# Substitutions in a nanobody against a RelE/ParE toxin

The target is a type II toxin-antitoxin system RelE/ParE family toxin from Cyanobacteriota.

Target sequence: MNYELEIKAEALADLEGLTQVVRDRIATKINWLAENFEYITPQPLTGNLTFLYKLRVGDYRVLYSFSTEKKIITVHQIGHRRDIYRA

Starting nanobody, numbered sequentially: QVQLVESGGGLVQPRGSLRLSCAASGFTFDNYQVSWYRQAPGKEREMVSTIYFRTGRINYSDSVKGRFTISRDNAKNTVYLHMNSLKPEDTAVYYCNAFTRFSFPWGQGTQVTVSS

The two are predicted to dock like this:
């Protein structure tokens, strides 16, 4: 069963700030994540105590959480790797 | 070309009702989600309601739950936001957004003003 996607307002705003080419590449990878999540080992953020995981898309990172019970992936933030850990 | 157009905004009295429409062209609402967002002056854009097309699940923000209803008409390729019991704090520009397989279109927005 494919996971449902939830894209939070903050992540949609992050996508608006990117070029169309970068947005499309990130969208493709997010969809791939949702379609294949049962075969993926989520990569947690290093050293954090939150329930956040990262998806790598070139120089960009997609920060997400998930619920195996609800079969939902929630995308919280999208940004360049050097910027993504700022408040 | 992929496009969303909001309509139905206007001036309404407190406790009044309004129906917003989000019409899509160039794609079909059959991917992941369509959301209504709003932005009041000086405030951050906030989610109001989301409909998830694959499961049919609907989510509302706590501030509108019980007062607003999101619905869809697939034949017209349109999503609606039915707003009831309107309050002055509902005053904002309302936007629809879709997360599709290939794009993230936003509409231009429609102004809702609830007079105090």
């Amino acid at each position: 069963m494919n996971y449902e996607l939830e894209i939070k307002a903050e992540a949609l705003a992050d996508l608006e700030g990117l070029t169309q080419v970068v947005r499309d590449r990130i969208a493709t990878k997010i969809n791939w994540l949702a379609e294949n999540f049962e075969y993926i080992t989520p990569q947690p953020l290093t050293g954090n105590l939150t329930f956040l995981y990262k998806l790598r898309v070139g120089d960009y990172r997609v920060l997400y959480s998930f619920s195996t019970e609800k079969k939902i992936i929630t995308v919280h933030q999208i940004g360049h790797r050097r910027d993504i850990y700022r408040a | 070309q992929v496009q969303l157009v909001e309509s139905g905004g206007g001036l309404v009295q407190p406790r009044g009702s309004l129906r917003l429409s989000c019409a899509a062209s160039g794609f079909t609402f059959d991917n992941y989600q369509v959301s209504w967002y709003r932005q009041a002056p000086g405030k951050e854009r906030e989610m109001v309601s989301t409909i998830y097309f694959r499961t049919g699940r609907i989510n509302y923000s706590d501030s509108v739950k019980g007062r607003f209803t999101i619905s869809r008409d697939n034949a017209k390729n349109t999503v609606y936001l039915h707003m009831n019991s309107l309050k002055p704090e509902d005053t904002a520009v309302y936007y629809c957004n879709a997360f599709t397989r290939f794009s993230f279109p936003w509409g231009q927005g429609t102004q809702v003003t609830v007079s105090s």

All structures and binding effects here come from a prediction model, not from experiments.

## T55V and R101V

What do valines in the binder's CDR2 and CDR3 do?

Result: Predicted binding is reduced. Originally, T55 lies against target E4 and R101 forms a salt bridge with target E35. Valine offers neither hydroxyl nor charge, and the model cannot place this mutant confidently. The starting design remains the running best.

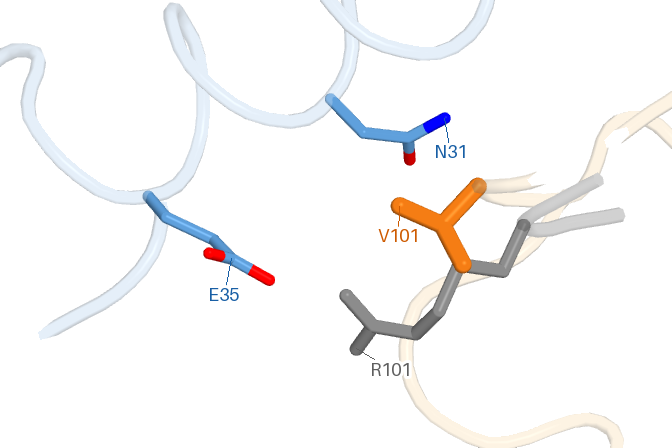
R101V near target N31 and E35, with the old side chain gray, the new one orange and target residues blue. Each close-up shows one of several predicted models, with close polar atoms joined by dashes; the text goes by what most predictions agree on, which may be fewer bonds.

## T100S and R101V

What if R101V comes with T100S instead?

Result: Predicted binding is greatly improved, and this becomes the running best. V101 trades the salt bridge for contact with target L5, A27 and I30, a hydrophobic patch that plausibly suits valine. S100 makes no lasting contact, where threonine grazed target N31. Binder R57 gains salt bridges to target E4 and E6. Since both mutants carry V101, their difference points to T55V, T100S or both.

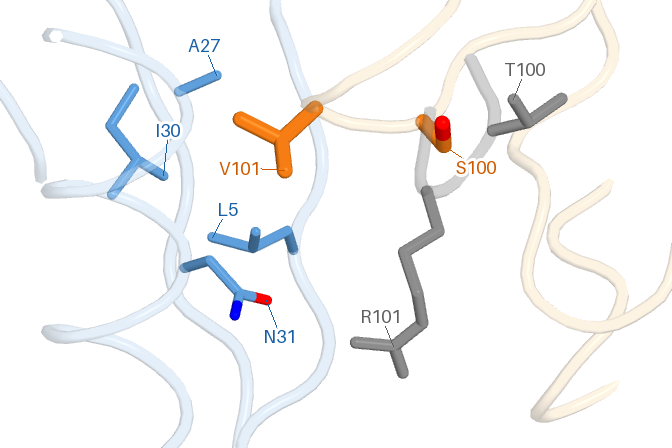
R101V and T100S near target L5, A27, I30 and N31, with the old binder overlaid on the new pose.

## F99L and F102T

How does CDR3 fare with F99L and F102T?

Result: It underperforms badly in silico. In the running best, F99 meets target I7, L12 and L15, while F102 covers target A27, T28 and N31. Smaller side chains may leave these surfaces poorly covered, though no reliable pose emerges.

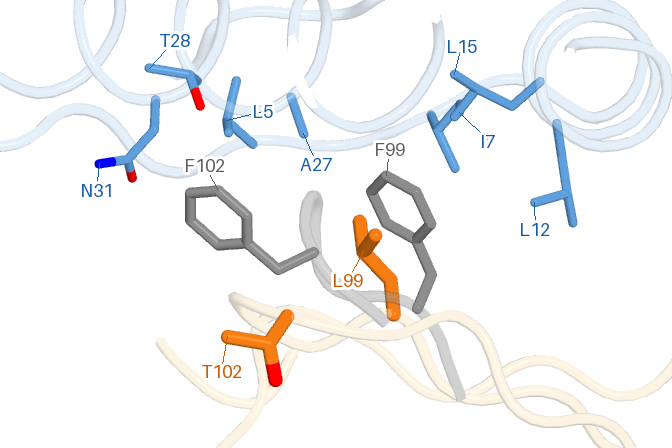
F99L and F102T on the earlier pose, near target I7, L12, A27 and N31.

## F99N and F102L

What about asparagine and leucine at those positions?

Result: The predicted effect is strongly negative, and the placement is uncertain. Both rings are gone again, and asparagine would bring a polar amide to the target's nonpolar I7, L12 and L15.

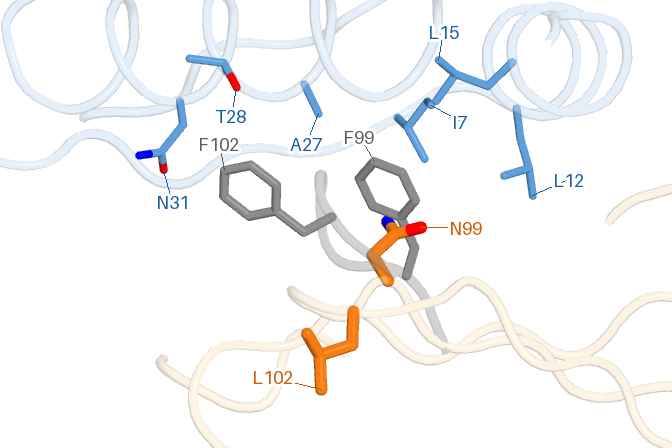
F99N and F102L on the earlier pose, near target I7, L15, A27 and N31.

## Y52W and T55L

How do larger, more hydrophobic CDR2 residues perform?

Result: Predicted binding is sharply reduced, with no dependable pose. Y52 and T55 hydrogen-bond to target E6 and E4 respectively, on a strand. The replacements remove both hydroxyls and may crowd that strand.

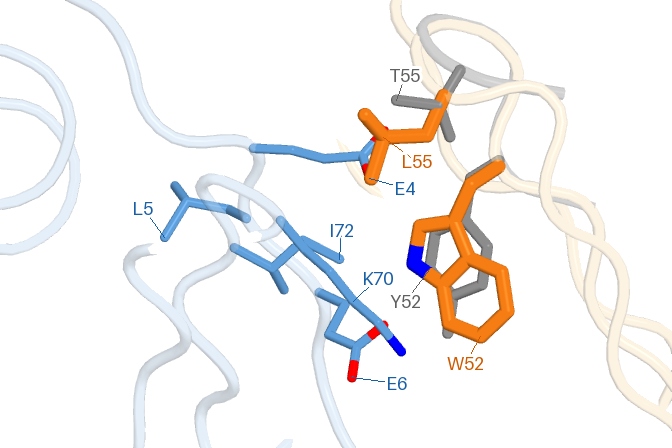
Y52W and T55L on the earlier pose, near target E4, E6 and I72.

## R54E and F99Y

What follows from reversing a CDR2 charge and adding a CDR3 hydroxyl?

Result: The mutant falls far behind in silico and has no trustworthy pose. R54 rests against target E4, which could repel glutamate. Tyrosine would add a polar group to F99's hydrophobic surroundings. Either might be responsible.

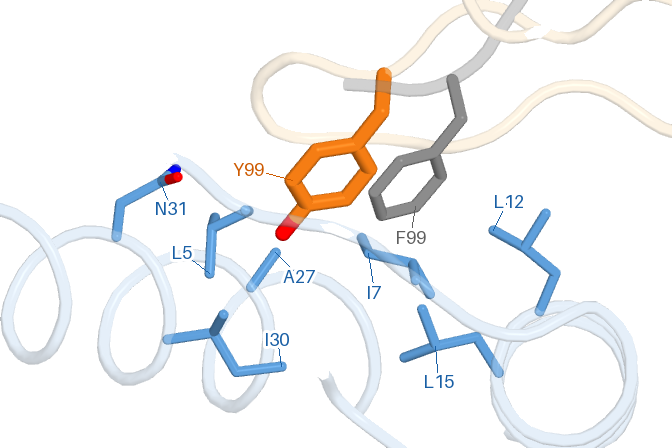
F99Y near target L5, I7, L12 and L15.

## Y52L and F53I

What happens when two CDR2 aromatics become aliphatic?

Result: Predicted binding is improved, giving a new running best. L52 still lies along target E4 and E6, without tyrosine's hydrogen bond. I53 brushes target E4, where phenylalanine had no consistent contact. Binder R57 loses its E4 salt bridge and approaches the like-charged target K70, so the contacts do not explain the gain.

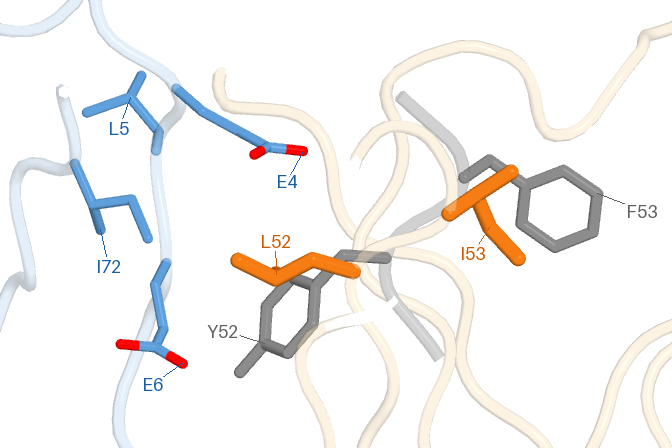
Y52L and F53I near target E4, L5, E6 and I72.

## L52N and F99L

How does the new running best respond to L52N and F99L?

Result: The predicted effect is heavily negative, and the model settles on no pose. Asparagine gives up leucine's nonpolar surface beside target E4 and E6, while F99L removes the ring against target I7.

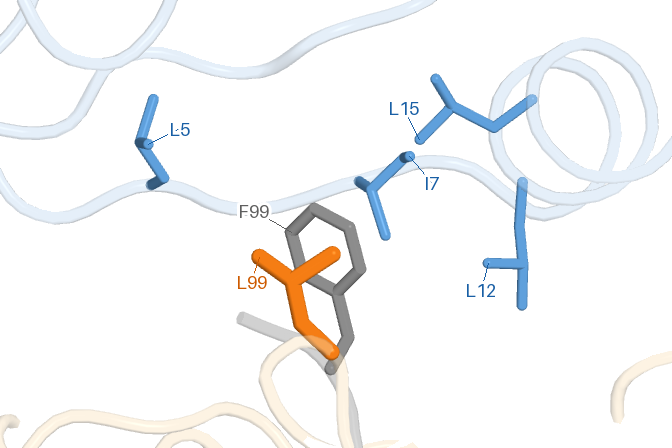
F99L on the earlier pose, near target L5, I7, L12 and L15.

## F99R and F102W

What do arginine and tryptophan do in CDR3?

Result: Predicted binding drops steeply, with no credible placement. Arginine would put a charge beside target I7, and tryptophan may not fit F102's place on the target helix at A27, T28 and N31.

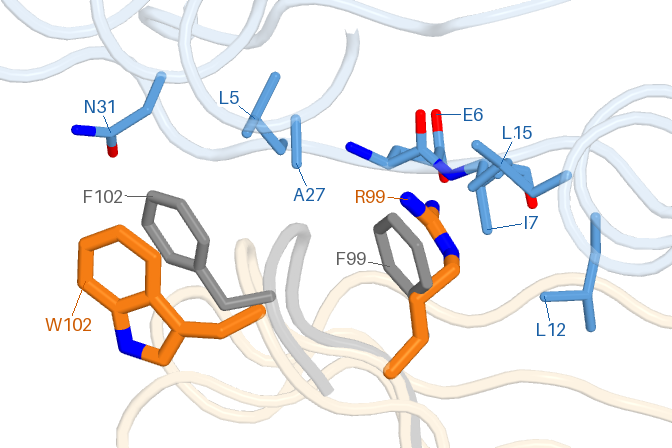
F102W and F99R on the earlier pose, near target I7, L12, A27 and N31.

## F99M and V101D

And methionine with aspartate?

Result: This pair underperforms severely in silico, leaving the pose unresolved. Aspartate would be costly to bury against target L5, A27 and I30, and flexible methionine may cover target I7 less well than a ring.

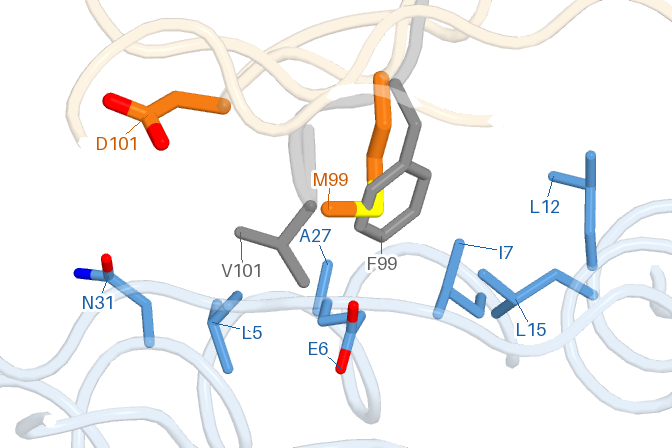
V101D and F99M on the earlier pose, near target L5, I7 and A27.

## L52H and F104Y

What is the effect of a polar ring in each of CDR2 and CDR3?

Result: Predicted binding is much reduced. H52 keeps leucine's contacts and adds a hydrogen bond to target E4. Y104 retains target L12 and L15 but loses R23. The contacts hardly account for so large a drop, and an added hydrogen bond is no guarantee of a gain.

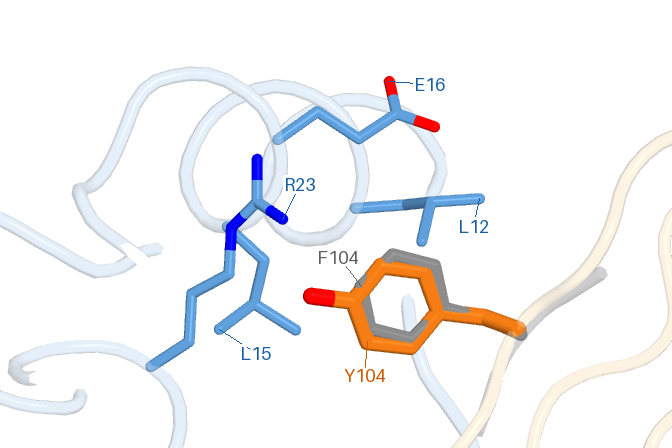
F104Y near target L12, L15, E16 and R23.

## F99I and F104L

How do branched aliphatic residues compare with these CDR3 phenylalanines?

Result: They do far worse in silico, yielding no convincing pose. F99 contacts target I7, and F104 spans target L12, L15 and R23. Both replacements are hydrophobic, suggesting that size or shape matters too.

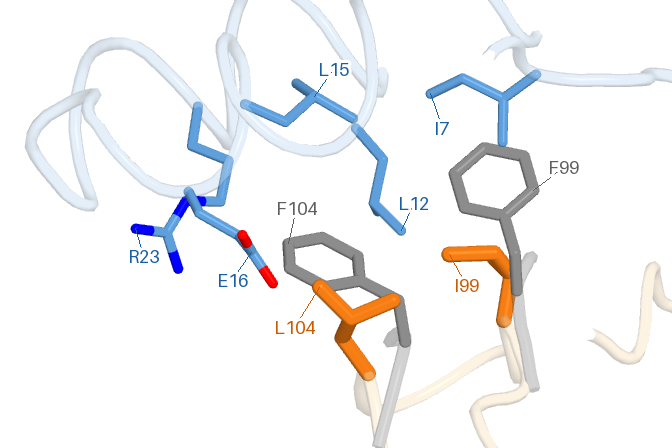
F104L and F99I on the earlier pose, near target I7, L12, L15 and R23.

## R57K and N97I

What comes of R57K in CDR2 with N97I in CDR3?

Result: The predicted effect is strongly negative. K57 preserves the salt bridge to target E6, and I97, like asparagine, only skims target L12. However, binder V101 loses target L5 and I30, and F102 loses target N31. The cost may lie in this looser CDR3 fit.

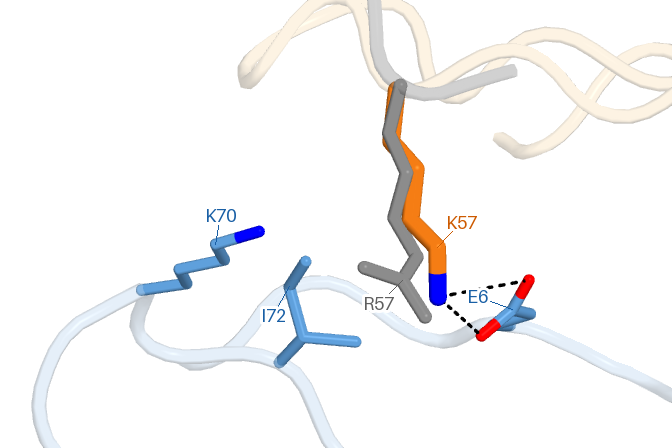
R57K near target E6, K70 and I72.

## L52K and T55D

How does a pair of opposite charges behave in CDR2?

Result: Predicted binding is greatly reduced, and the pose is undetermined. Lysine might seem suited to target E4 and E6, but aspartate replaces T55's hydrogen bond to E4 with likely repulsion.

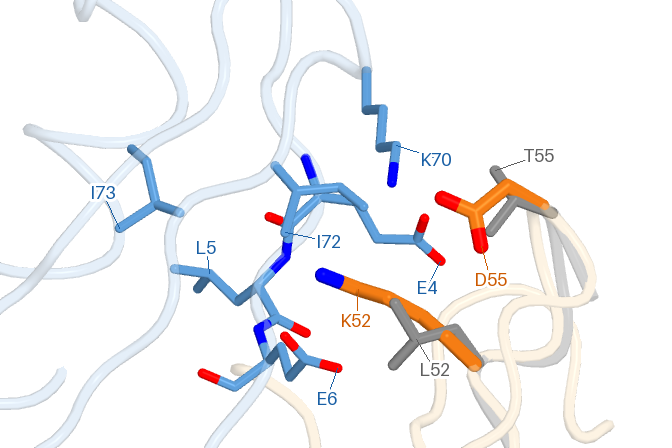
L52K and T55D on the earlier pose, near target E4, E6 and K70.

## I53V and V101T

What do the conservative substitutions I53V and V101T change?

Result: The mutant underperforms in silico. V53 grazes target E4 just as isoleucine does. T101 keeps target A27 and I30 but exchanges L5 for N31, perhaps because its hydroxyl suits the hydrophobic patch less well.

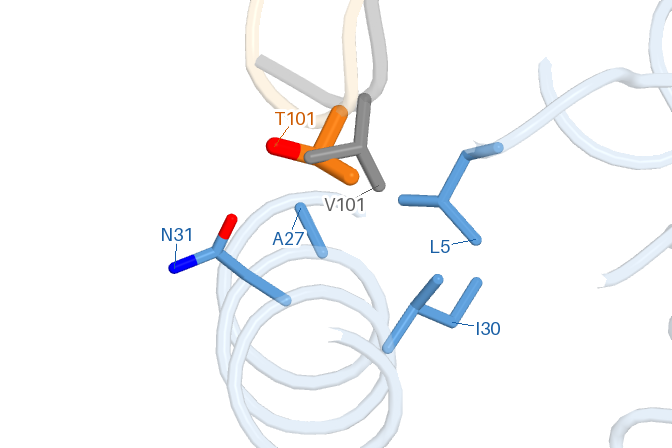
V101T near target L5, A27, I30 and N31.

## V101T and F104Y

What if both of these CDR3 positions carry hydroxyls?

Result: Predicted binding falls sharply. T101 leaves the hydrophobic patch and makes a backbone hydrogen bond with target N31. Y104 abandons target L12 and L15, hydrogen-bonding to target Q20, R23 and D24. These polar contacts apparently cannot replace the hydrophobic ones.

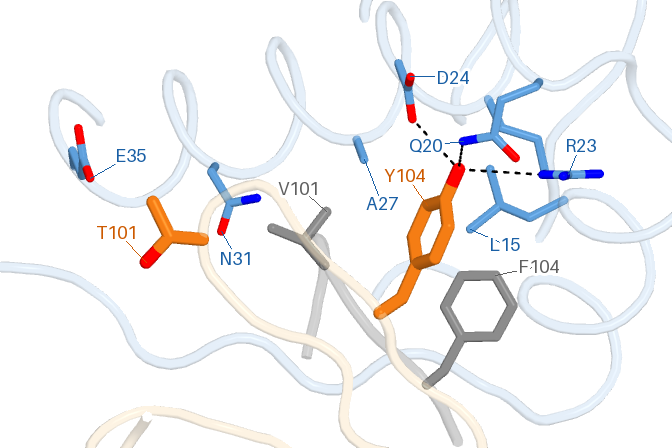
F104Y and V101T near target Q20, R23, D24 and N31.

## L52R and F102Y

Where does L52R with F102Y land?

Result: It trails far behind in silico, without a well-defined pose. Arginine complements target E4 and E6 in charge but may fit poorly in leucine's place. Tyrosine's hydroxyl could also disturb the fit at target A27, T28 and N31.

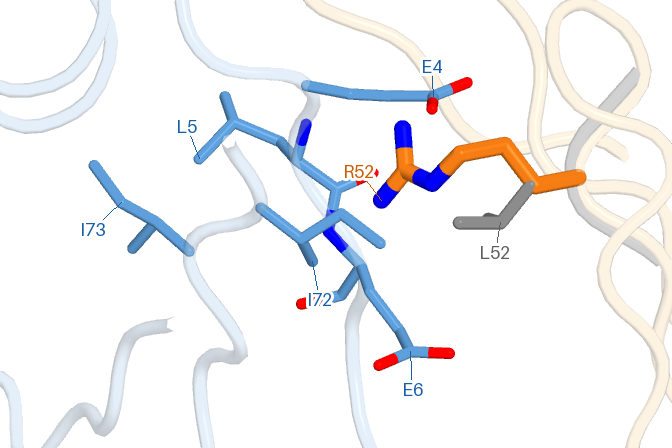
L52R on the earlier pose, near target E4, E6 and I72.

## F29L and T55S

What do smaller residues in CDR1 and CDR2 bring?

Result: The predicted effect is positive, making this the running best. Binder position 29 has no persistent target contact before or after. S55 keeps the hydrogen bond to target E4 and adds a backbone one, while R54 gains one to the backbone of target N2. Serine may let the loop sit closer, though F29L could contribute indirectly.

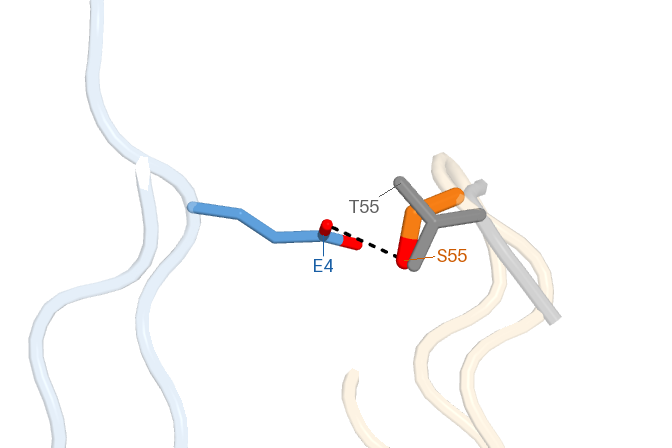
T55S beside target E4.

## R54K and F104G

How do lysine in CDR2 and glycine in CDR3 perform?

Result: Predicted binding is greatly reduced. K54 stays against target E4 but loses the hydrogen bond to N2. Glycine gives up F104's contacts with target L12, L15 and R23, merely brushing Q20. The pose shifts and binder V101 loses target L5 and A27, consistent with F104 acting as an anchor.

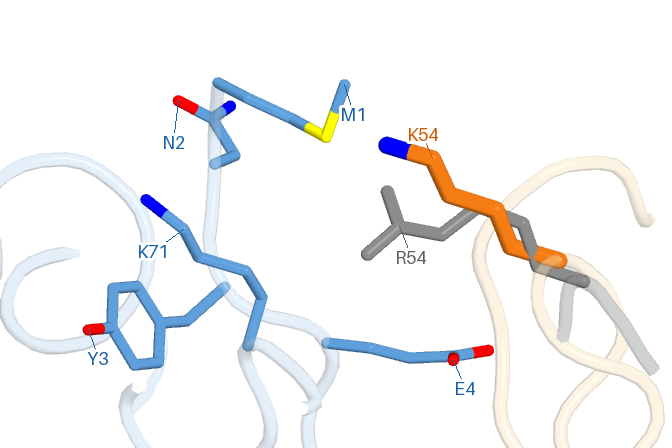
R54K near target N2, Y3 and E4.

## The overall best design

The best design carries F29L, Y52L, F53I, T55S, T100S and R101V. It far outperforms the start in silico, with a confidently predicted interface.

Final sequence: QVQLVESGGGLVQPRGSLRLSCAASGFTLDNYQVSWYRQAPGKEREMVSTILIRSGRINYSDSVKGRFTISRDNAKNTVYLHMNSLKPEDTAVYYCNAFSVFSFPWGQGTQVTVSS

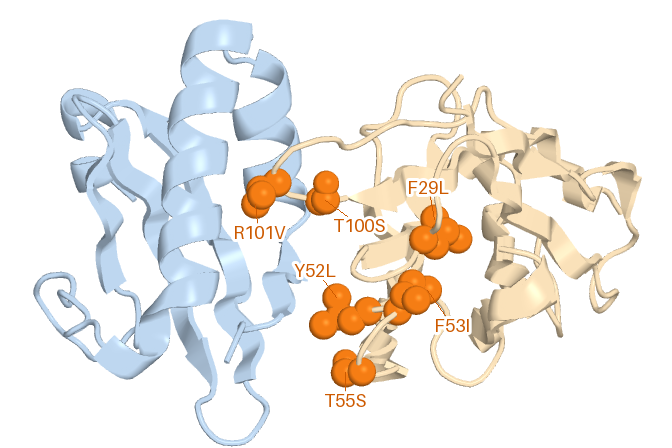
The final complex, with the target pale blue, the binder pale orange and side chains that differ from the start as orange spheres.

## What this target wants from a binder

The predictions favor hydrophobic CDR3 side chains: F99 on target I7, V101 on target L5, A27 and I30, F102 on target A27 and N31, and F104 on target L12, L15 and R23.

Along the target's acidic strand, they favor leucine at binder position 52, a small hydroxyl residue at 55 for target E4, and arginines at 54 and 57 for target N2 and E6. Binder Q33 and N59 add hydrogen bonds to the target's I7 backbone and E6. In the framework, Y37 and W106 cover target L12, while R45 and W106 engage target E16.

They disfavor replacing the CDR3 phenylalanines, polar residues at 101, acids near target E4, and tryptophan or strongly polar residues at 52. Because every mutant pairs two substitutions, these single-position preferences remain inferences.